# Shaping a minibinder against a bacterial PTS EIIA domain

The starting design is a 64-residue minibinder that rests its second and third helices against the target, a bacterial PTS EIIA type-2 domain-containing protein.

Target: MQVCDILTAHQVSVASEQEGVVRSKADALRRLAALLATGQQGVKSEDIERVLAERERLQSTGVGSGVAIPHGAMEGVERLIGAVLLCPKPIDFDAIDGAPVSILVAVIGPKRATGEHLKTLARISRLLRDETFRRRLLGASTGRAAFELIAAEEGRSVS

Starting binder: MSEEENLKRYEELKKKVEERLKTMSPYDKAIAKILFRVYEEGFREVVSDPEAFEKLLKEYLDVT

Folding the sequences together gives this model.
């Protein structure tokens, strides 16, 4: 399962000055939860936010190099869903390297899909390991442009 | 498989993961810790294949 398979352009957002900068770790999780809830029936943004926050309290998902991967498993979700939040103005996220975070990729999955969840998180980490790709992604002006960059990087044909 | 056998396999995997972490970059180490926690949660609910987890680490984190 590729990263772009759990996303649509509606789950990718750039928090520019015009769109409203993300102000805190809590704000980031709330916005990611709203993106994850988009188009989902029976899954409330507030419940997703709680799941993300509960996991984040155990240990920060800020893995370094400006990247965070908030995640969790919850009832009522039948498939892995994802969201991307890009912060041109980086935020404090308690990352392991002490650096602020500018790229957040969140994943919520069913409690019984551990293998798919692991594989998806691993693919996200591989994608964002590349500094050149991170710079390109942060250069996107819209969520749609960022989504297209992710899909292209994963070898999706564009005609 | 008995609970005791599963616990032994889990502890063996945990030791292997801890040893692999020593040679990982900070980024890869943080990722591996996230992946292992997700694996642990699944293991306690359903018996999981430790060799599959090792393969996932090697394939995606590629730290020799």
């Amino acid at each position: 399962m590729q990263v772009c398979d759990i996303l649509t352009a509606h789950q990718v957002s750039v928090a520019s000055e015009q769109e409203g900068v993300v102000r805190s770790k809590a704000d980031a999780l709330r916005r990611l939860a709203a993106l994850l809830a988009t188009g989902q029936q029976g899954v409330k943004s507030e419940d997703i936010e709680r799941v993300l926050a509960e996991r984040e309290r155990l240990q920060s998902t800020g893995v370094g190099s400006g990247v965070a991967i908030p995640h969790g498993a919850m009832e009522g979700v039948e498939r892995l869903i994802g969201a991307v939040l890009l912060c041109p103005k980086p935020i404090d996220f308690d990352a392991i390297d002490g650096a602020p975070v500018s790229i957040l990729v969140a994943v919520i999955g069913p409690k019984r899909a551990t293998g798919e969840h692991l594989k998806t998180l691993a693919r996200i980490s591989r994608l964002l390991r590349d500094e050149t790709f991170r710079r390109r992604l942060l250069g996107a002006s819209t969520g749609r442009a960022a989504f297209e960059l992710i899909a292209a990087e994963e070898g999706r044909s564009v005609s | 498989m008995s609970e005791e056998e599963n616990l032994k396999r889990y502890e063996e995997l945990k030791k292997k993961v801890e040893e692999r972490l020593k040679t990982m970059s900070p980024y890869d180490k943080a990722i591996a810790k996230i992946l292992f926690r997700v694996y642990e949660e699944g293991f306690r609910e359903v018996v999981s294949d430790p060799e599959a987890f090792e393969k996932l680490l090697k394939e995606y984190l590629d730290v020799t």

On binder helix 2, Y27, A30 and I31 gather around target loop residue V63, while D28 forms a salt bridge with target R129. Binder L35, V38, F53, L56 and Y60 line the target helix bearing L118 and A122. All structures and outcomes here come from computation, and none from experiment. Edits always refer to the binder and are made on the running best.

## Helix 2 and its surroundings

If Y27M/L35W/Y60D were adopted, would it be worth keeping? No, predicted binding declines. M27 reaches target V67 but gives up tyrosine's contacts with S125 and R129. W35 retains only target L118, and D60 trades contact with target A122 and R123 for a backbone hydrogen bond to R126. Thinner packing may explain the decline.

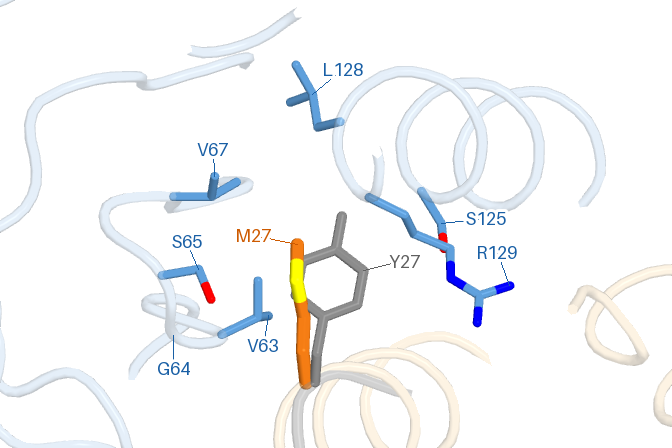
Y27M is shown near target V63, V67, S125 and R129, with the old side chain gray, the new one orange and target residues blue. Dashes in these pictures mark polar contacts in a single prediction; the text counts only contacts that most of the models share.

True or false: with Y27F/V47T, the binder no longer binds as well as the running best. False; it is predicted to bind better, and both edits carry forward. F27 loses tyrosine's hydrogen bond to the target S125 backbone but adds greasy neighbors, V67 and L128. Loop position 47, previously unengaged, now meets target R112 and hydrogen-bonds to T114. Either edit could be responsible.

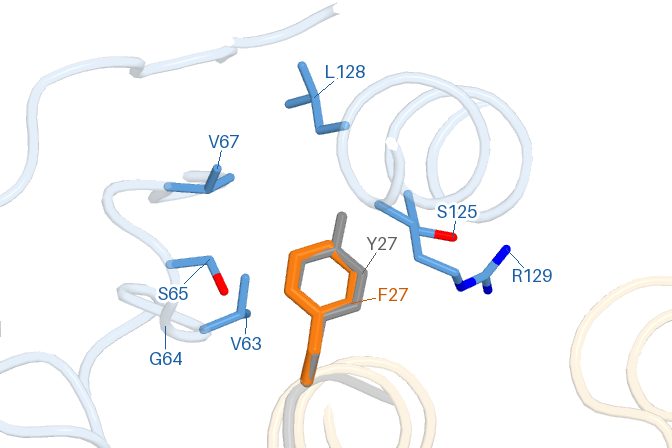
Y27F is shown with target V63, V67, S125, L128 and R129.

Does A30L/G42A leave affinity intact? No, predicted affinity drops sharply. L30 adds target Q59 to alanine's partners, V63 and I96. A42 loses glycine's faint contact with target T114, and binder T47 lets go of R112 and T114. The added bulk may shift the binder.

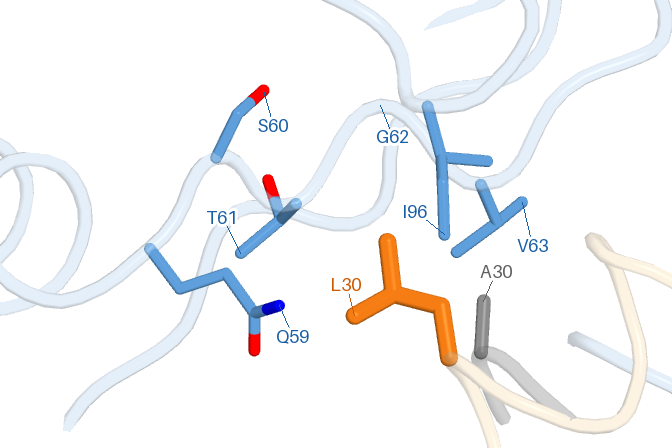
A30L is shown with target Q59, V63 and I96.

Should G42F bind worse than the running best? Yes, it is expected to. The ring finds no stable partner. Contacts shift elsewhere: binder helix 3 gains some with target S125 and R126, while binder F27 loses S125 and V38 loses H117. This helix 2 position may have little useful room.

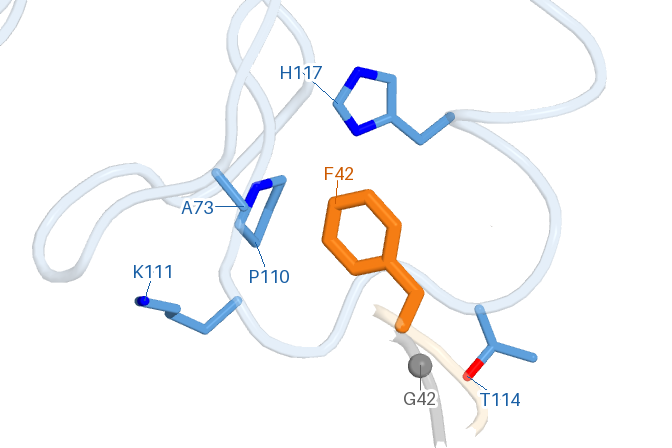
G42F is shown with target K111, T114 and H117.

## The face around target S125

Claim: F27A/L56K/Y60F makes a better binder than the running best. Agree or disagree? Disagree; it is predicted to be far worse, with no reliable placement on the target. The edits remove the ring beside target V63, put a positive charge where leucine met target L118 and K119, and strip position 60's hydroxyl. The first two seem likelier causes, but none is isolated.

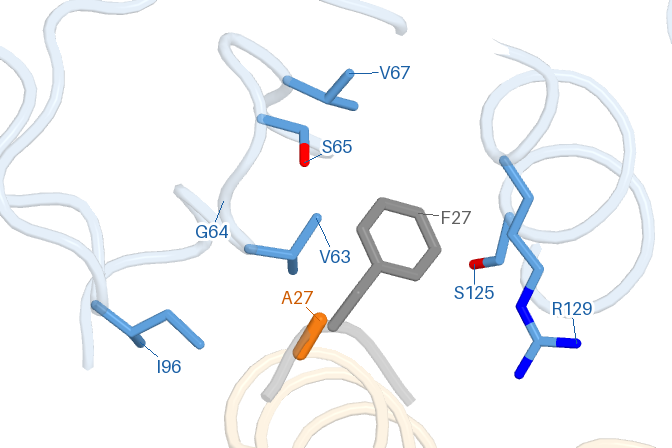
F27A is shown with target V63, V67, S125 and R129.

Would Y60W be worth adopting? Yes, modelled binding improves, and it joins the running best. On helix 3, tryptophan keeps tyrosine's contacts with target A122 and R126, leaves R123 and hydrogen-bonds to S125. A broad ring with its own hydrogen-bond donor appears to suit this partly polar patch.

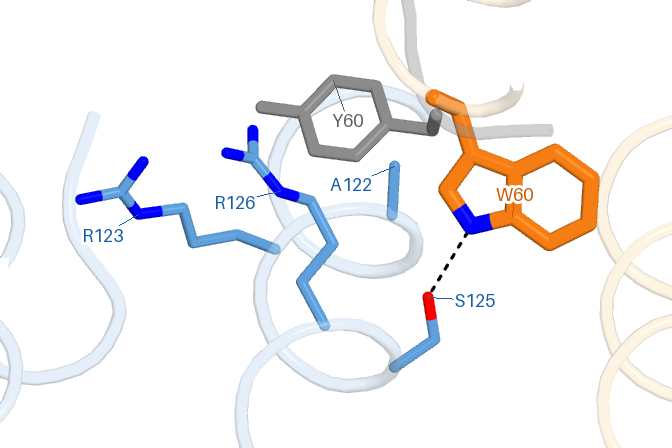
Y60W is shown with target A122, R123, S125 and R126.

True or false: F27R/D28H binds less well than the running best. True, far less well in the prediction, which yields no trustworthy pose. Arginine brings charge to the largely hydrophobic site by target V63, V67 and L128, while histidine removes the acid that paired with target R129. Both changes plausibly hurt.

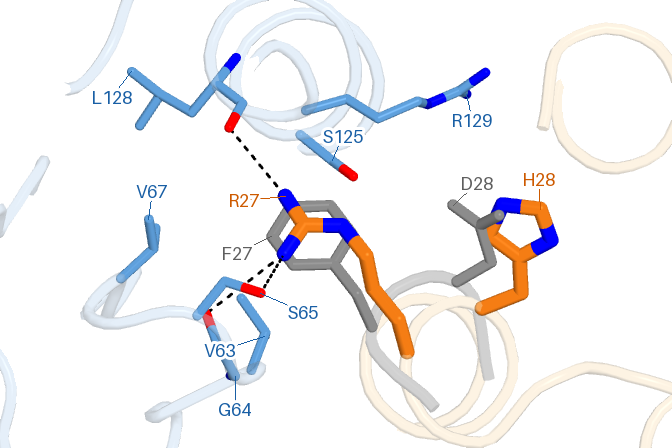
F27R and D28H are shown with target V63, V67, L128 and R129.

Does F27W/K33H/G42T preserve affinity? No, computed affinity falls steeply. W27 keeps phenylalanine's partners, adds target G64 and S65, and hydrogen-bonds to S125, but binder W60 loses its own bond to S125 and its contact with R126. H33 drops a faint contact with target Q59, and T42 grazes K111 instead of T114. The tryptophans may compete, though the other edits could also be responsible.

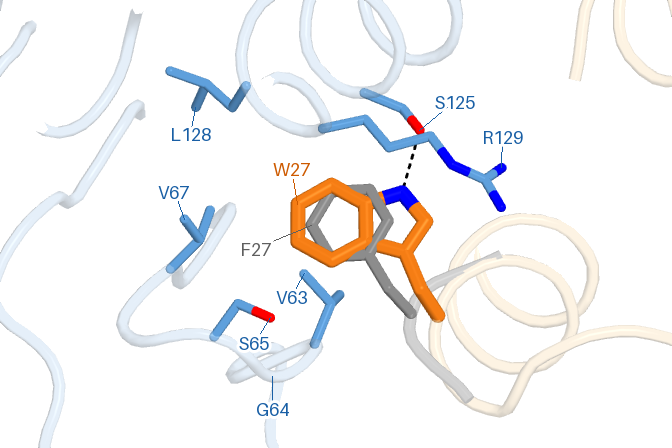
F27W is shown with target V63, G64, S65, S125 and R129.

## The binder's tail and the central contacts

Should we expect T64L to bind worse than the running best? Yes, it is predicted to be much worse. Neither residue holds onto the target from the binder's tail. Binder R37 gains a hydrogen bond to target Q59 and V38 loses target H117, which hardly explains so large a decline.

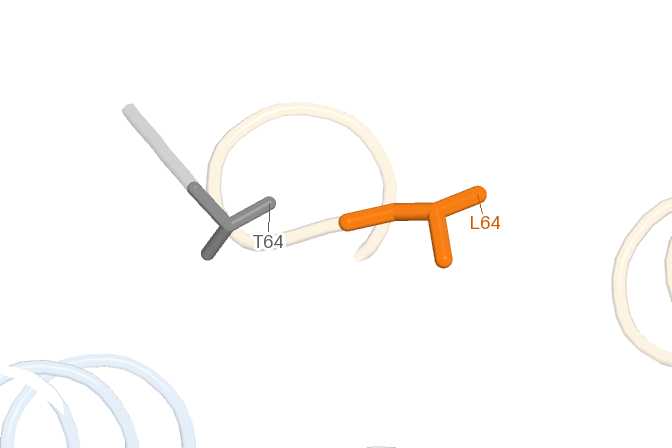
T64L is shown with the old binder laid onto the new pose and no target residue close enough to draw.

Claim: I31V improves on the running best. Agree or disagree? Disagree; modelled binding is weaker. Valine still meets target V63 and S125 from helix 2, and binder I34 gains target T61. Being one carbon smaller, valine probably fills the space less snugly.

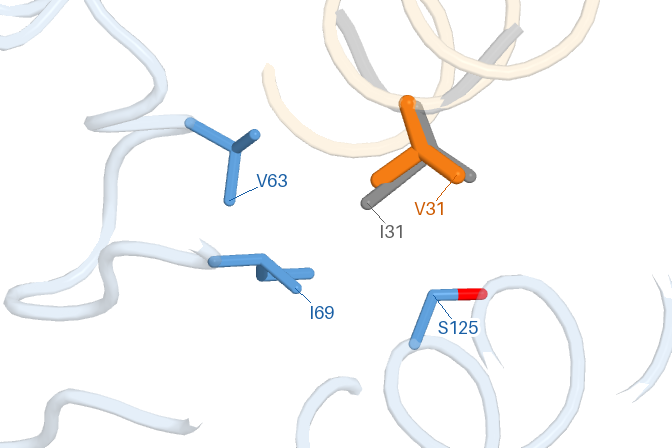
I31V is shown with target V63, I69 and S125.

Would F53Y/V63A be worth keeping? No, predicted binding declines greatly. On helix 3, Y53 keeps target L118, adds G115 and hydrogen-bonds to the backbone of A113 and T114. Binder A63 loses valine's light contacts with target R126 and R129, while binder F27 loses S125 and Y39 loses L118. The new hydrogen bonds may come at the expense of fit elsewhere.

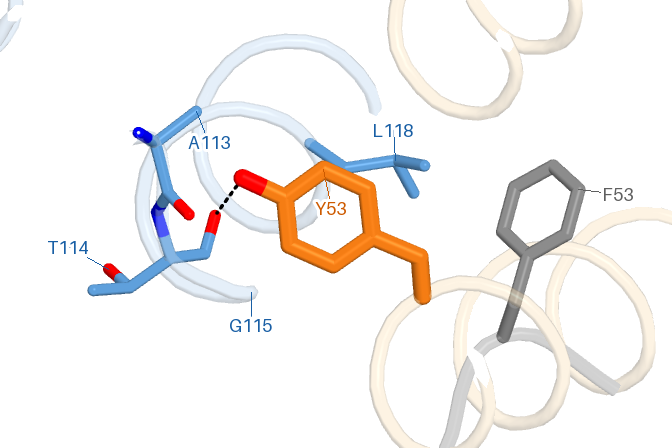
F53Y is shown with target A113, T114, G115 and L118.

True or false: K33R/L35Y/F53Y falls short of the running best. True, and by a wide predicted margin. R33 brushes target I96 instead of Q59. Y35 keeps target L118, hydrogen-bonds to its backbone and adds L121, but position 53 loses L118 and binder W60 loses its bond to S125. Larger, more polar residues may crowd the L118 patch.

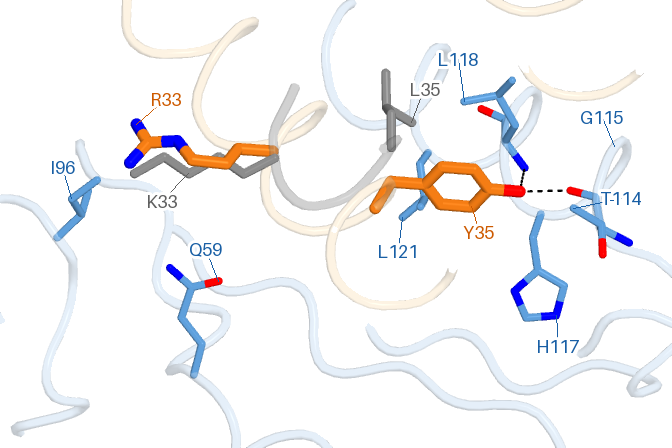
L35Y and K33R are shown with target Q59, I96, L118 and L121.

## Both ends of helix 2

Does A30G leave affinity intact? No, computed affinity drops a long way. Without alanine's methyl group, position 30 only skims target V63 and I96, although binder I34 gains target T61. Lost packing and glycine's flexibility could matter in this particular sequence.

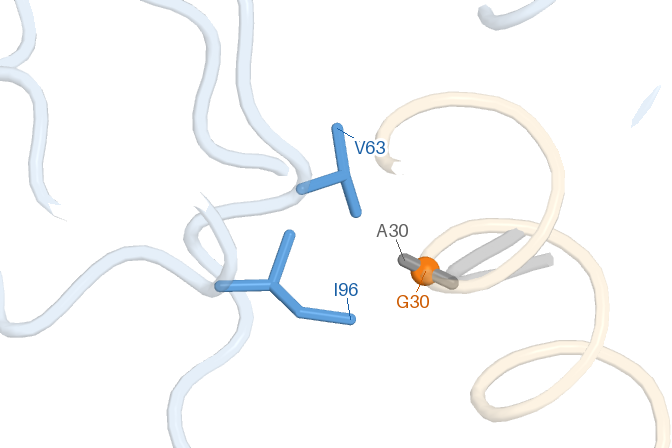
A30G is shown with target V63 and I96.

Should P26L/V63S bind worse than the running best? No, it is expected to bind better, and both edits stay. Where proline grazed target V63 and I96, L26 rests against I96 and D97. Binder S63 settles against target R126, which binder W60 releases. Leucine plausibly suits the greasy I96 and serine the polar arginine, but their contributions cannot be separated.

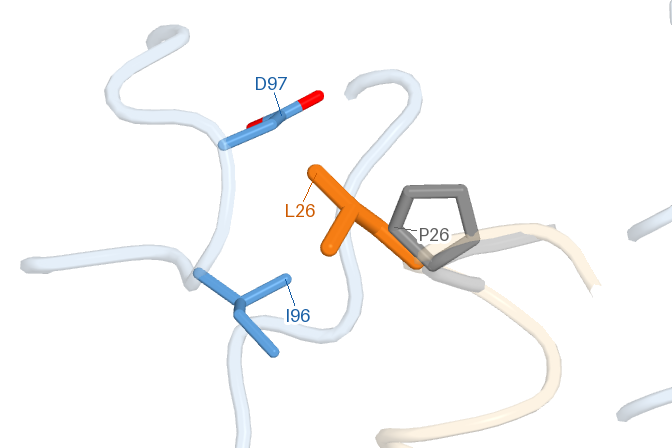
P26L is shown with target I96 and D97.

Claim: I31S makes a better binder than the running best. Agree or disagree? Disagree; it is predicted to be far worse. Serine hydrogen-bonds to target S125 but abandons V63, and binder L35's added contacts with target L121 and A122 do not compensate. Together with the valine result, this suggests that position 31 needs hydrophobic bulk.

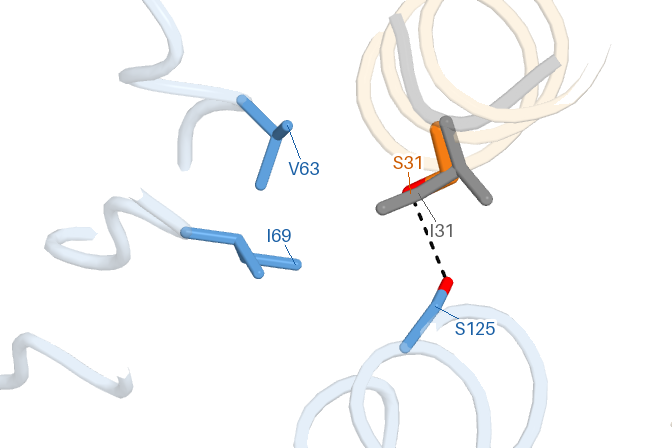
I31S is shown with target V63, I69 and S125.

If G42H were adopted, would it be worth keeping? No, modelled binding declines sharply. Unlike glycine, histidine hydrogen-bonds to target T114 and the K111 backbone. However, binder L26, V38 and E45 lose target I96, H117 and K111, respectively. As with phenylalanine, fitting a side chain here seems to disturb the wider interface.

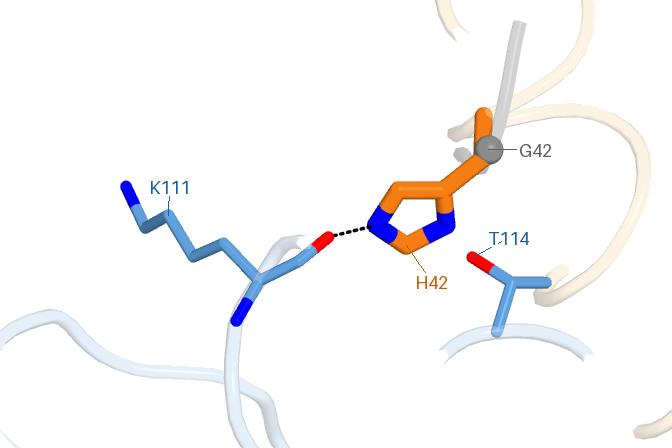
G42H is shown with target K111 and T114.

True or false: M24G/A30G/V46G binds less well than the running best. False; predicted binding improves, and all three edits are kept. Loop positions 24 and 46 have no lasting target contact before or after, and G30 again only skims target V63 and I96. Binder I34 gains target T61 and S63 gains a backbone hydrogen bond to R129, while a few contacts, including binder V38 with target H117, disappear. A30G alone was costly earlier, so looser loops or the intervening P26L/V63S may change its effect; the contacts do not settle this.

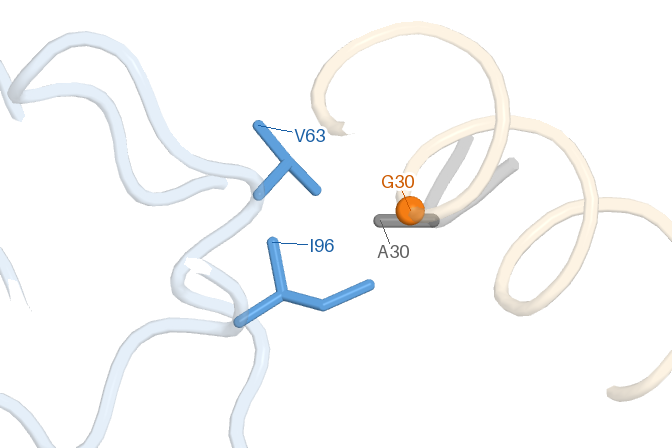
A30G is shown with target V63 and I96.

## What this target wants

The best design overall carries M24G/P26L/Y27F/A30G/V46G/V47T/Y60W/V63S. It is predicted to bind far better than the start, with a confidently modelled interface.

Final binder: MSEEENLKRYEELKKKVEERLKTGSLFDKGIAKILFRVYEEGFREGTSDPEAFEKLLKEWLDST

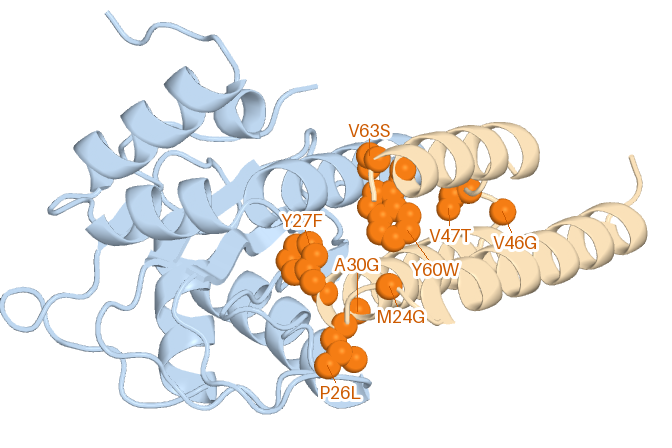
The final complex shows the target in pale blue, the binder in pale orange and side chains that differ from the start as orange spheres.

The predictions favor a hydrophobic cluster around the target's V63 and I96, built from binder L26, F27, I31 and I34. Binder L35, V38, Y39, F53 and L56 supply a second, mostly nonpolar cluster around target L118. Polar links flank these: an acid at binder 28 for target R129, threonine at 47 for T114, tryptophan at 60 for S125, and serine at 63 beside R126 and R129.

The predictions argue against shrinking binder I31, replacing G42 or putting leucine at 64. Designs that replace F27, enlarge position 30 or 35, or put tyrosine at 53 also fare worse, though always alongside other edits. Glycine at 30 depends on its context. An extra hydrogen bond is not enough here when it comes with a loss of existing packing.